Designing a nanobody against a bacterial C_GCAxxG_C_C family protein

A protein surface made of helices and loops poses a mixed chemical problem. Nonpolar side chains need covering, exposed backbone needs hydrogen-bond partners, and acidic and basic groups can lie so close that a charge suited to one opposes the other. The site considered here, on a bacterial C_GCAxxG_C_C family protein, has all these features.

The target sequence is: MSTAKIAGELFDEGLSCTRSVLQATGGSINQEVLAATAGFSCGIGKSGCLCGAITGGVMALGLNWRADRSADLIAAFKEAFETTCCRGLSKSYEWMSEEHQGNCRKLTVATAGMVEKLLYDLE

The starting nanobody is: QVQLQESGGGLVQAGGSLRLSCAVSGITVSRFATYWYRQAPGKQRELVAIILPLGGTYYADSAKGRFTISRDNTKNTVYLQMDNLKPEDTAVYYCNAENPSRNYWGQGTQVTVSS

Backbone model:
Amino acid sequence: MSTAKIAGELFDEGLSCTRSVLQATGGSINQEVLAATAGFSCGIGKSGCLCGAITGGVMALGLNWRADRSADLIAAFKEAFETTCCRGLSKSYEWMSEEHQGNCRKLTVATAGMVEKLLYDLE
Amino acid sequence: QVQLQESGGGLVQAGGSLRLSCAVSGITVSRFATYWYRQAPGKQRELVAIILPLGGTYYADSAKGRFTISRDNTKNTVYLQMDNLKPEDTAVYYCNAENPSRNYWGQGTQVTVSS
Repeated sequence: MSTAKIAGELFDEGLSCTRSVLQATGGSINQEVLAATAGFSCGIGKSGCLCGAITGGVMALGLNWRADRSADLIAAFKEAFETTCCRGLSKSYEWMSEEHQGNCRKLTVATAGMVEKLLYDLE
Repeated sequence: QVQLQESGGGLVQAGGSLRLSCAVSGITVSRFATYWYRQAPGKQRELVAIILPLGGTYYADSAKGRFTISRDNTKNTVYLQMDNLKPEDTAVYYCNAENPSRNYWGQGTQVTVSS
């Protein structure tokens, strides 16, 4: 099962964007690290930037000794969505609406797919 | 001094199993992405499987469902369990440990699958 599909399933179970992307990459993730994802979720405590899916991806890269690929993740995300800020990504949706959650799910799934490619040096 | 030593290869009948080991010294293997590659005579080296530092795994299509990569951090060793072997799996198998700064290869172990 792909990392993107797993991240979507975790999000549907109620996990944050950050935790969903991070856990979807698999492996043994320390519970303290999982708890730390709470600080990044909701655009860093609803401050409006940075997208929590991205921060989960950056954590996954760092924990797998691929931190050198973090800029590539940002570049791929900007190419797909233009901005990394929740304010821009969510400006058309009411906070916590079904449409807002659907958009967050889409961002989570896409980001997990980007992270998988970077972690394994895929095309 | 860093050493990657493959073992566990040999001759096996089609349908059989082998377990390859890559014993690592001089580095902590769980801080590297670790790969199994194989190279058959007259062919290019191809990826078989990957295990990441946190234990995530990836398999080439030819290996999915038949091969399993794993790691024992206390023994600093990476394994490739190969089941339902086919003559097409005949190759020299290499382990490789890589991070952004460093790249290490073993010398390989021969796997021969007879029909």

Nothing here is measured in a laboratory: the structures are computed, and each effect is judged from a model's assessment of the interface.

At the start, the binder's CDR2 loop supplies most of the contact. Its I50, L52 and Y58 gather around the target's Y120, while its P53 and L54 lie along the target's L63 to W65 stretch. From CDR1, R31 rests against the target's W65, and Y35 hydrogen-bonds to the target's R66. This design is the current lead until a variant improves on it, and every mutation is made in the binder.

Y35Q makes predicted binding much weaker. Tyrosine reaches the target's R66, whereas the glutamine variant has no reliable placement on the target. The shorter side chain may fill the space poorly, but there are no new contacts to confirm this.

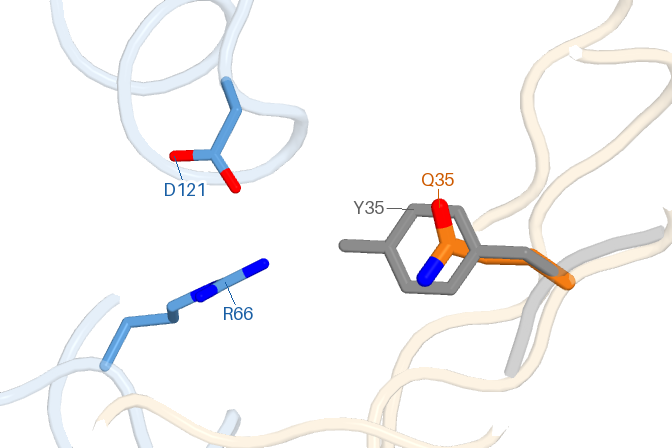
Y35Q is laid onto the earlier design's pose near the target's R66 and D121, with the old side chain gray, the new one orange and target residues blue. Throughout, dashed lines are the polar contacts of just the one model drawn; the text counts only contacts that most of the models share.

A33R+Y58K+N99D brings a predicted gain and becomes the current lead. Where alanine only grazes the target's R66, R33 hydrogen-bonds to the target backbone at N64 and L119 and forms a salt bridge with D121. It also lies against the target's W65 and R66, despite sharing the latter's charge. K58 keeps tyrosine's contact with the target's Y120 and adds a salt bridge to E116, while D99 merely brushes the target's W65. The new positive charges plausibly help by meeting acidic partners, though this variant cannot apportion the credit.

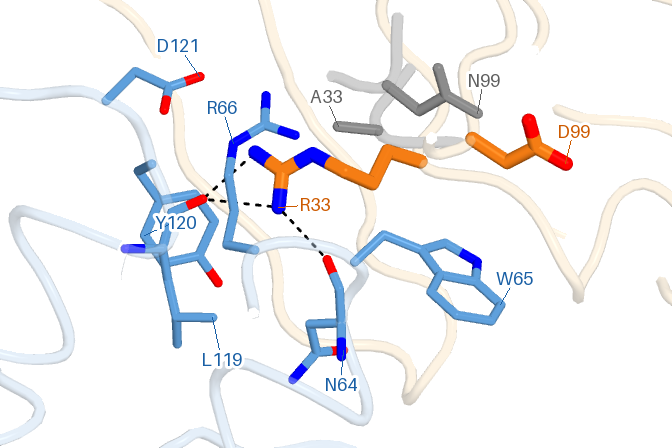
A33R and N99D are shown with the target's N64, W65, R66, L119 and D121.

L54R leaves predicted binding about the same and is not kept. Like leucine, arginine touches the target's L63 and N64 and uses its backbone to hydrogen-bond with S28 and N64. An added bond to the target's S28 backbone brings no evident benefit.

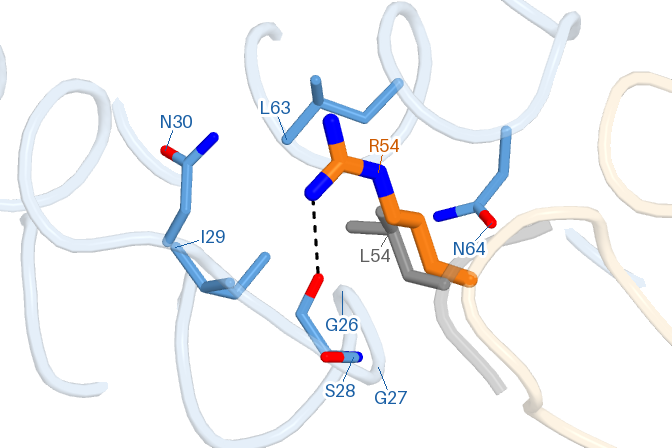
L54R is shown with the target's G27, S28, L63 and N64.

R33Y+L52G+P100L produces a large predicted loss. It removes arginine's polar links, strips away the leucine that covers the target's N64, L119 and Y120, and replaces a CDR3 proline lying against the target's W65. No dependable complex emerges, and any of these mutations could contribute.

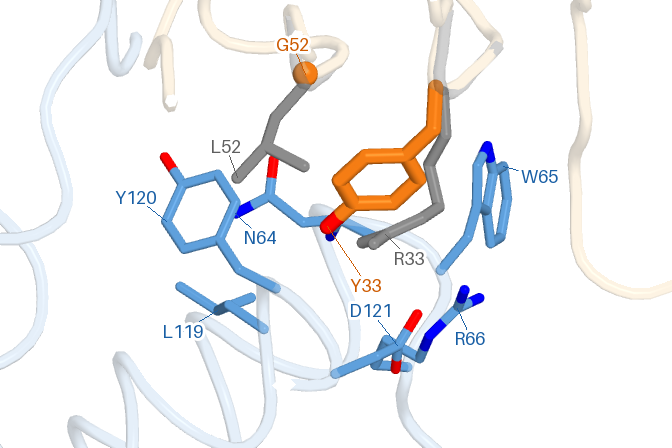
R33Y and L52G are laid onto the earlier design's pose beside the target's N64, R66, L119, Y120 and D121.

With R31Y+R33G+L54K, predicted binding is far weaker. In the current lead, R31 bonds through its backbone to the target's W65, but this variant cannot be placed with confidence. Glycine cannot replace the long reach of R33, making it a reasonable suspect, although its effect is not isolated.

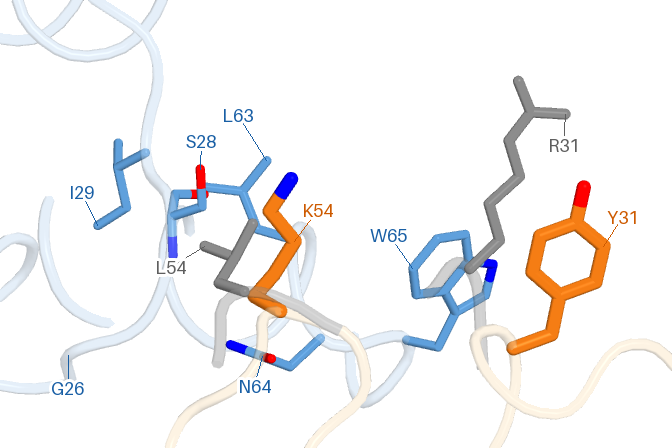
L54K and R31Y are shown with the target's S28, L63, N64 and W65.

R33F alone causes a large predicted loss, leaving no credible bound arrangement. Phenylalanine offers bulk but can neither donate hydrogen bonds to the target backbone nor pair with the target's D121. This suggests that the position depends on arginine's polar tip or flexible shape.

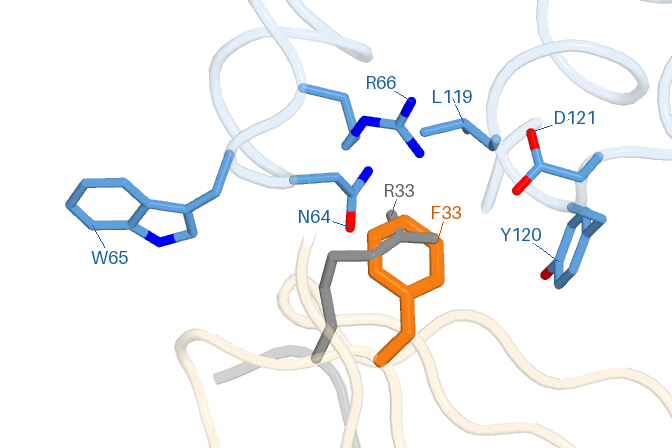
R33F is shown with the target's N64, R66, L119 and D121.

I50W weakens predicted binding. Both residues contact the target's Y120, so the larger ring finds no new partner. It may crowd this part of the interface, though the contacts alone do not explain the loss.

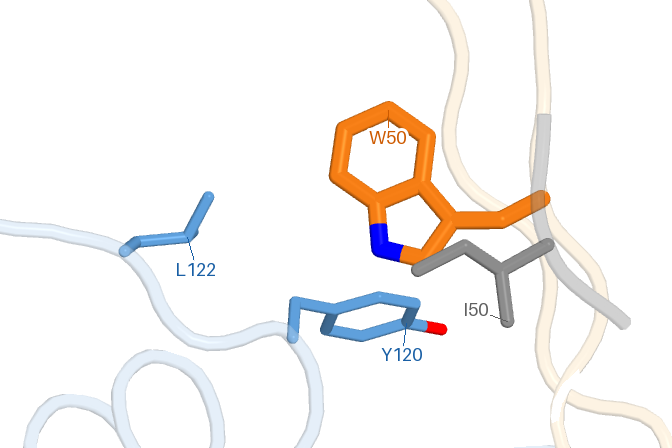
I50W is shown with the target's Y120 and L122.

Y35R strengthens predicted binding and joins the current lead. The hydrogen bond to the target's R66 disappears, and arginine makes no consistent contact in its place. Elsewhere, the binder's L54 picks up the target's I29, while R33 loses its bond to the target's N64. These shifts do not clearly explain the gain. They do show that tyrosine's bond is dispensable here, so its removal is a doubtful explanation for Y35Q.

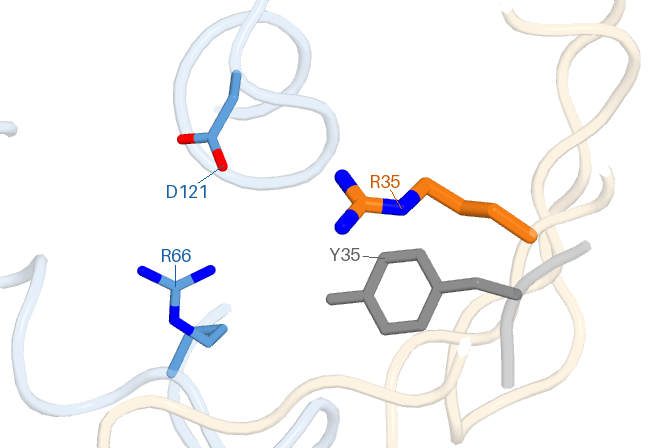
Y35R is shown with the target's R66 and D121.

L52P leads to a large predicted loss. Leucine sits against the target's N64, L119 and Y120, spanning separate stretches of the chain, and with proline the model finds no convincing fit. Proline has less reach and restricts the backbone, either of which could disrupt this arrangement.

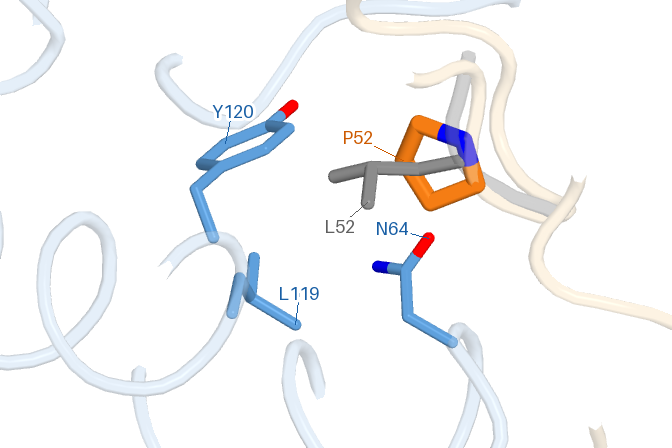
L52P is shown with the target's N64, L119 and Y120.

L54Q has essentially no effect on predicted binding, so leucine stays. Glutamine preserves the backbone bonds to the target's S28 and N64 and still touches L63. Together with L54R, this suggests that the main chain does most of the work at this position.

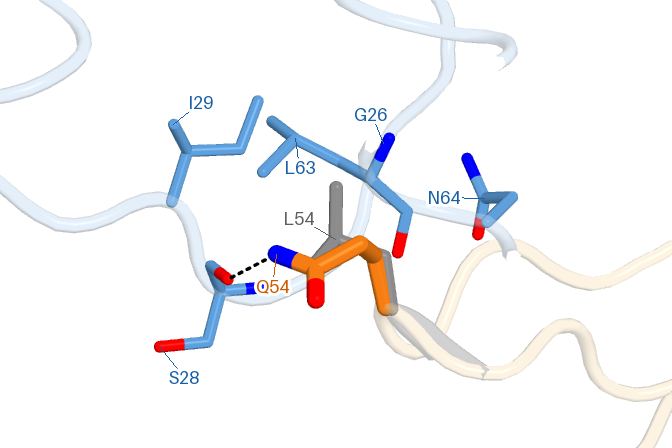
L54Q is shown with the target's S28, I29, L63 and N64.

P53N makes predicted binding much weaker. Asparagine still meets the target's N64 and W65, but the neighboring L54 loses its backbone bond to N64, and a new salt bridge from R35 to the target's D121 does not compensate. Proline's rigid ring may hold CDR2 in a shape that suits the site.

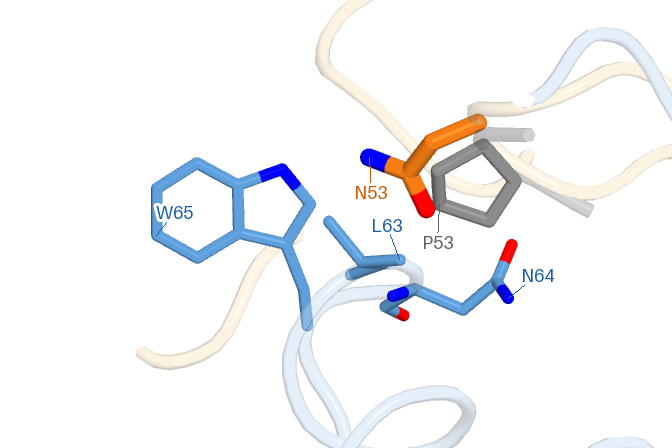
P53N is shown with the target's L63, N64 and W65.

R33M+P53L+K58R gives a large predicted loss. Methionine rests on the target's R66 but gives up arginine's links to L119 and D121. L53 retains proline's partners, and R58 keeps the salt bridge to the target's E116 while bonding to T3. Lost polar bonds and a looser CDR2 are both plausible causes, and cannot be separated here.

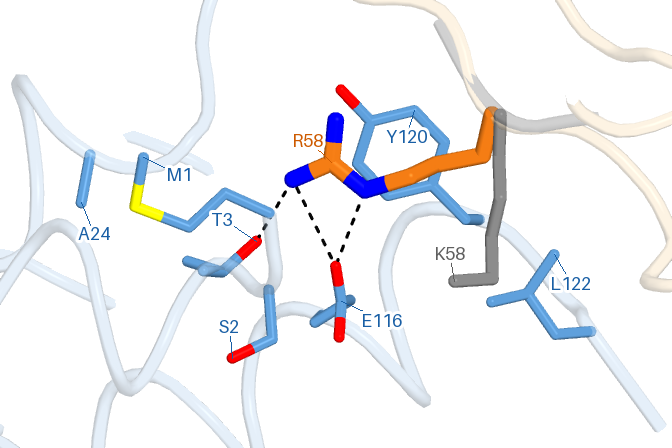
K58R is shown with the target's T3, E116, Y120 and L122.

After G56H, predicted binding is far weaker. This CDR2 glycine skims the target's T25, G26, G27 and Y120, and the histidine variant has no trustworthy placement. There is probably too little room for a ring, or the turn may need backbone angles that glycine adopts most easily.

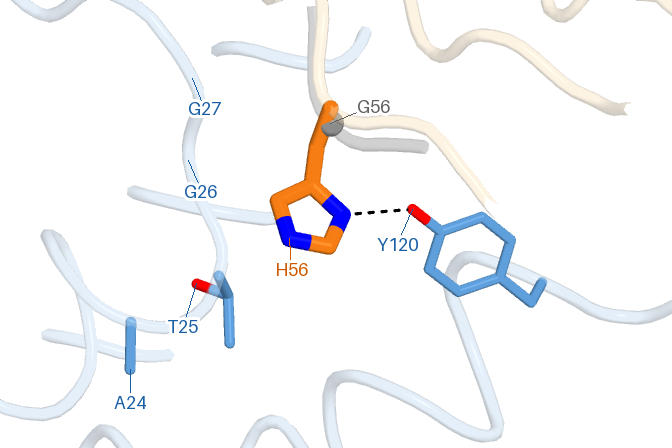
G56H is shown with the target's T25, G26, G27 and Y120.

I50P yields a predicted gain and is carried into the current lead. Proline keeps the contact with the target's Y120 and adds L122. The binder's framework residue L47 now also meets L122, and K58 hydrogen-bonds to the backbone of the target's M1. Set beside I50W, this suggests that a compact residue lets the end of the target chain settle against the nanobody.

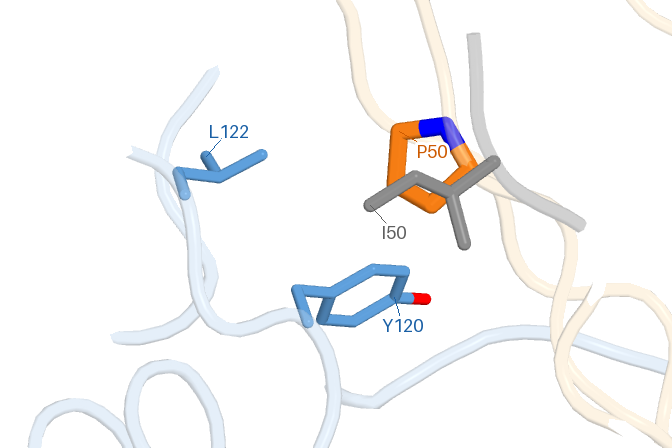
I50P is shown with the target's Y120 and L122.

K58E sharply weakens predicted binding. Lysine's salt bridge to the target's E116 gives way to neighboring negative charges, and its hydrogen bonds to the target's M1 and T3 vanish. The binder's L47 and P50 also lose the target's L122. Contact with the target's Y120 survives, so charge reversal is the likely cause.

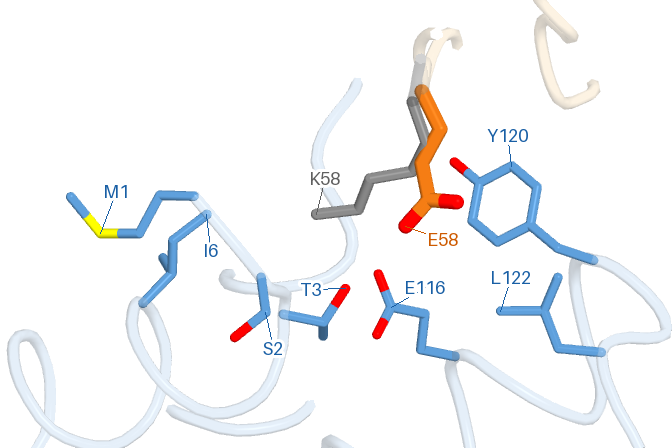
K58E is shown with the target's M1, T3, E116, Y120 and L122.

With T57I, predicted binding is about unchanged, and the current lead keeps threonine. Either residue hydrogen-bonds to the target's Y120 through its own backbone, which probably explains why exchanging a polar side chain for a nonpolar one matters little.

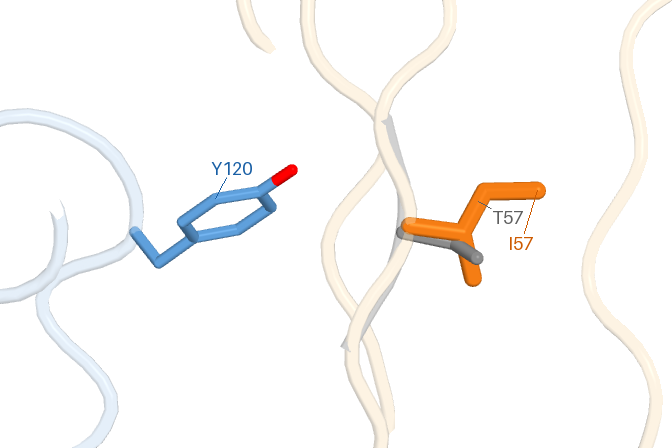
T57I is shown with the target's Y120.

L52P, now made alongside P50, again causes a large predicted loss. Leucine still covers the target's N64, L119 and Y120 in the current lead, and replacing it leaves the complex uncertain. Proline's usefulness evidently depends on its exact place in the loop.

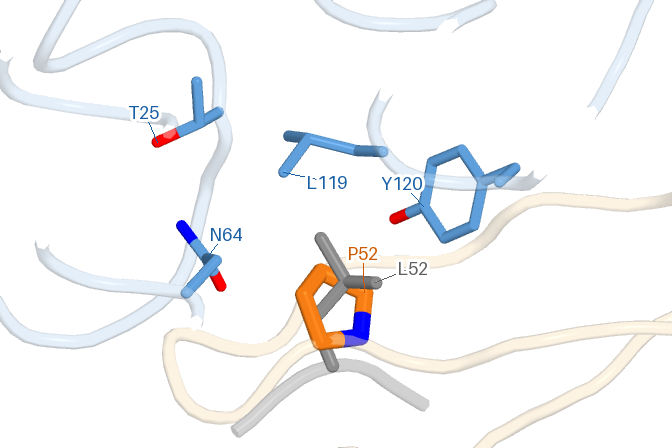
L52P is shown with the target's T25, N64, L119 and Y120.

P53V results in weaker predicted binding. Valine maintains contact with the target's N64 and W65, but the binder's T57 loses its backbone bond to the target's Y120. As with P53N, a bond elsewhere in CDR2 is lost, supporting the inference that proline organizes the loop.

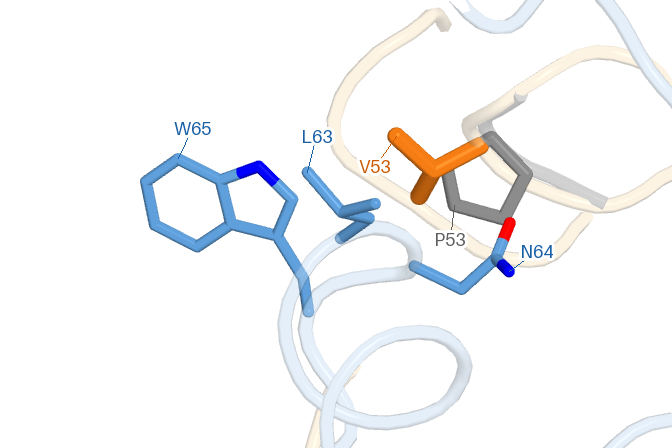
P53V is shown with the target's L63, N64 and W65.

The best design overall carries A33R+Y35R+I50P+Y58K+N99D. Its predicted binding is much stronger than that of the starting nanobody, although the modelled interface is only moderately confident.

Its sequence is: QVQLQESGGGLVQAGGSLRLSCAVSGITVSRFRTRWYRQAPGKQRELVAPILPLGGTKYADSAKGRFTISRDNTKNTVYLQMDNLKPEDTAVYYCNAEDPSRNYWGQGTQVTVSS

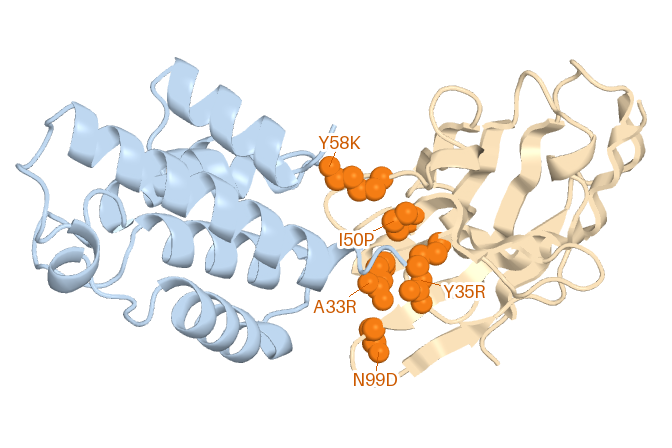
The whole final complex is shown with the target pale blue, the binder pale orange and the side chains that differ from the start as orange spheres.

The predictions favor a binder whose CDR2 fits closely around the target's N64 and Y120, with compact proline at 50, leucine at 52, rigid proline at 53 and glycine at 56. Binder positions 54 and 57 contribute backbone hydrogen bonds and tolerate the substitutions tried. Long, positive side chains are favored at 58, facing the target's E116, and at 33, where arginine reaches the backbone of the target's L119, although its salt bridge to D121 is absent from the final model. Arginine is also favored at 35, for unclear reasons. The predictions argue against aromatic bulk at 33, 50 or 56, glutamine at 35, proline at 52, replacing the proline at 53, and a negative charge at 58.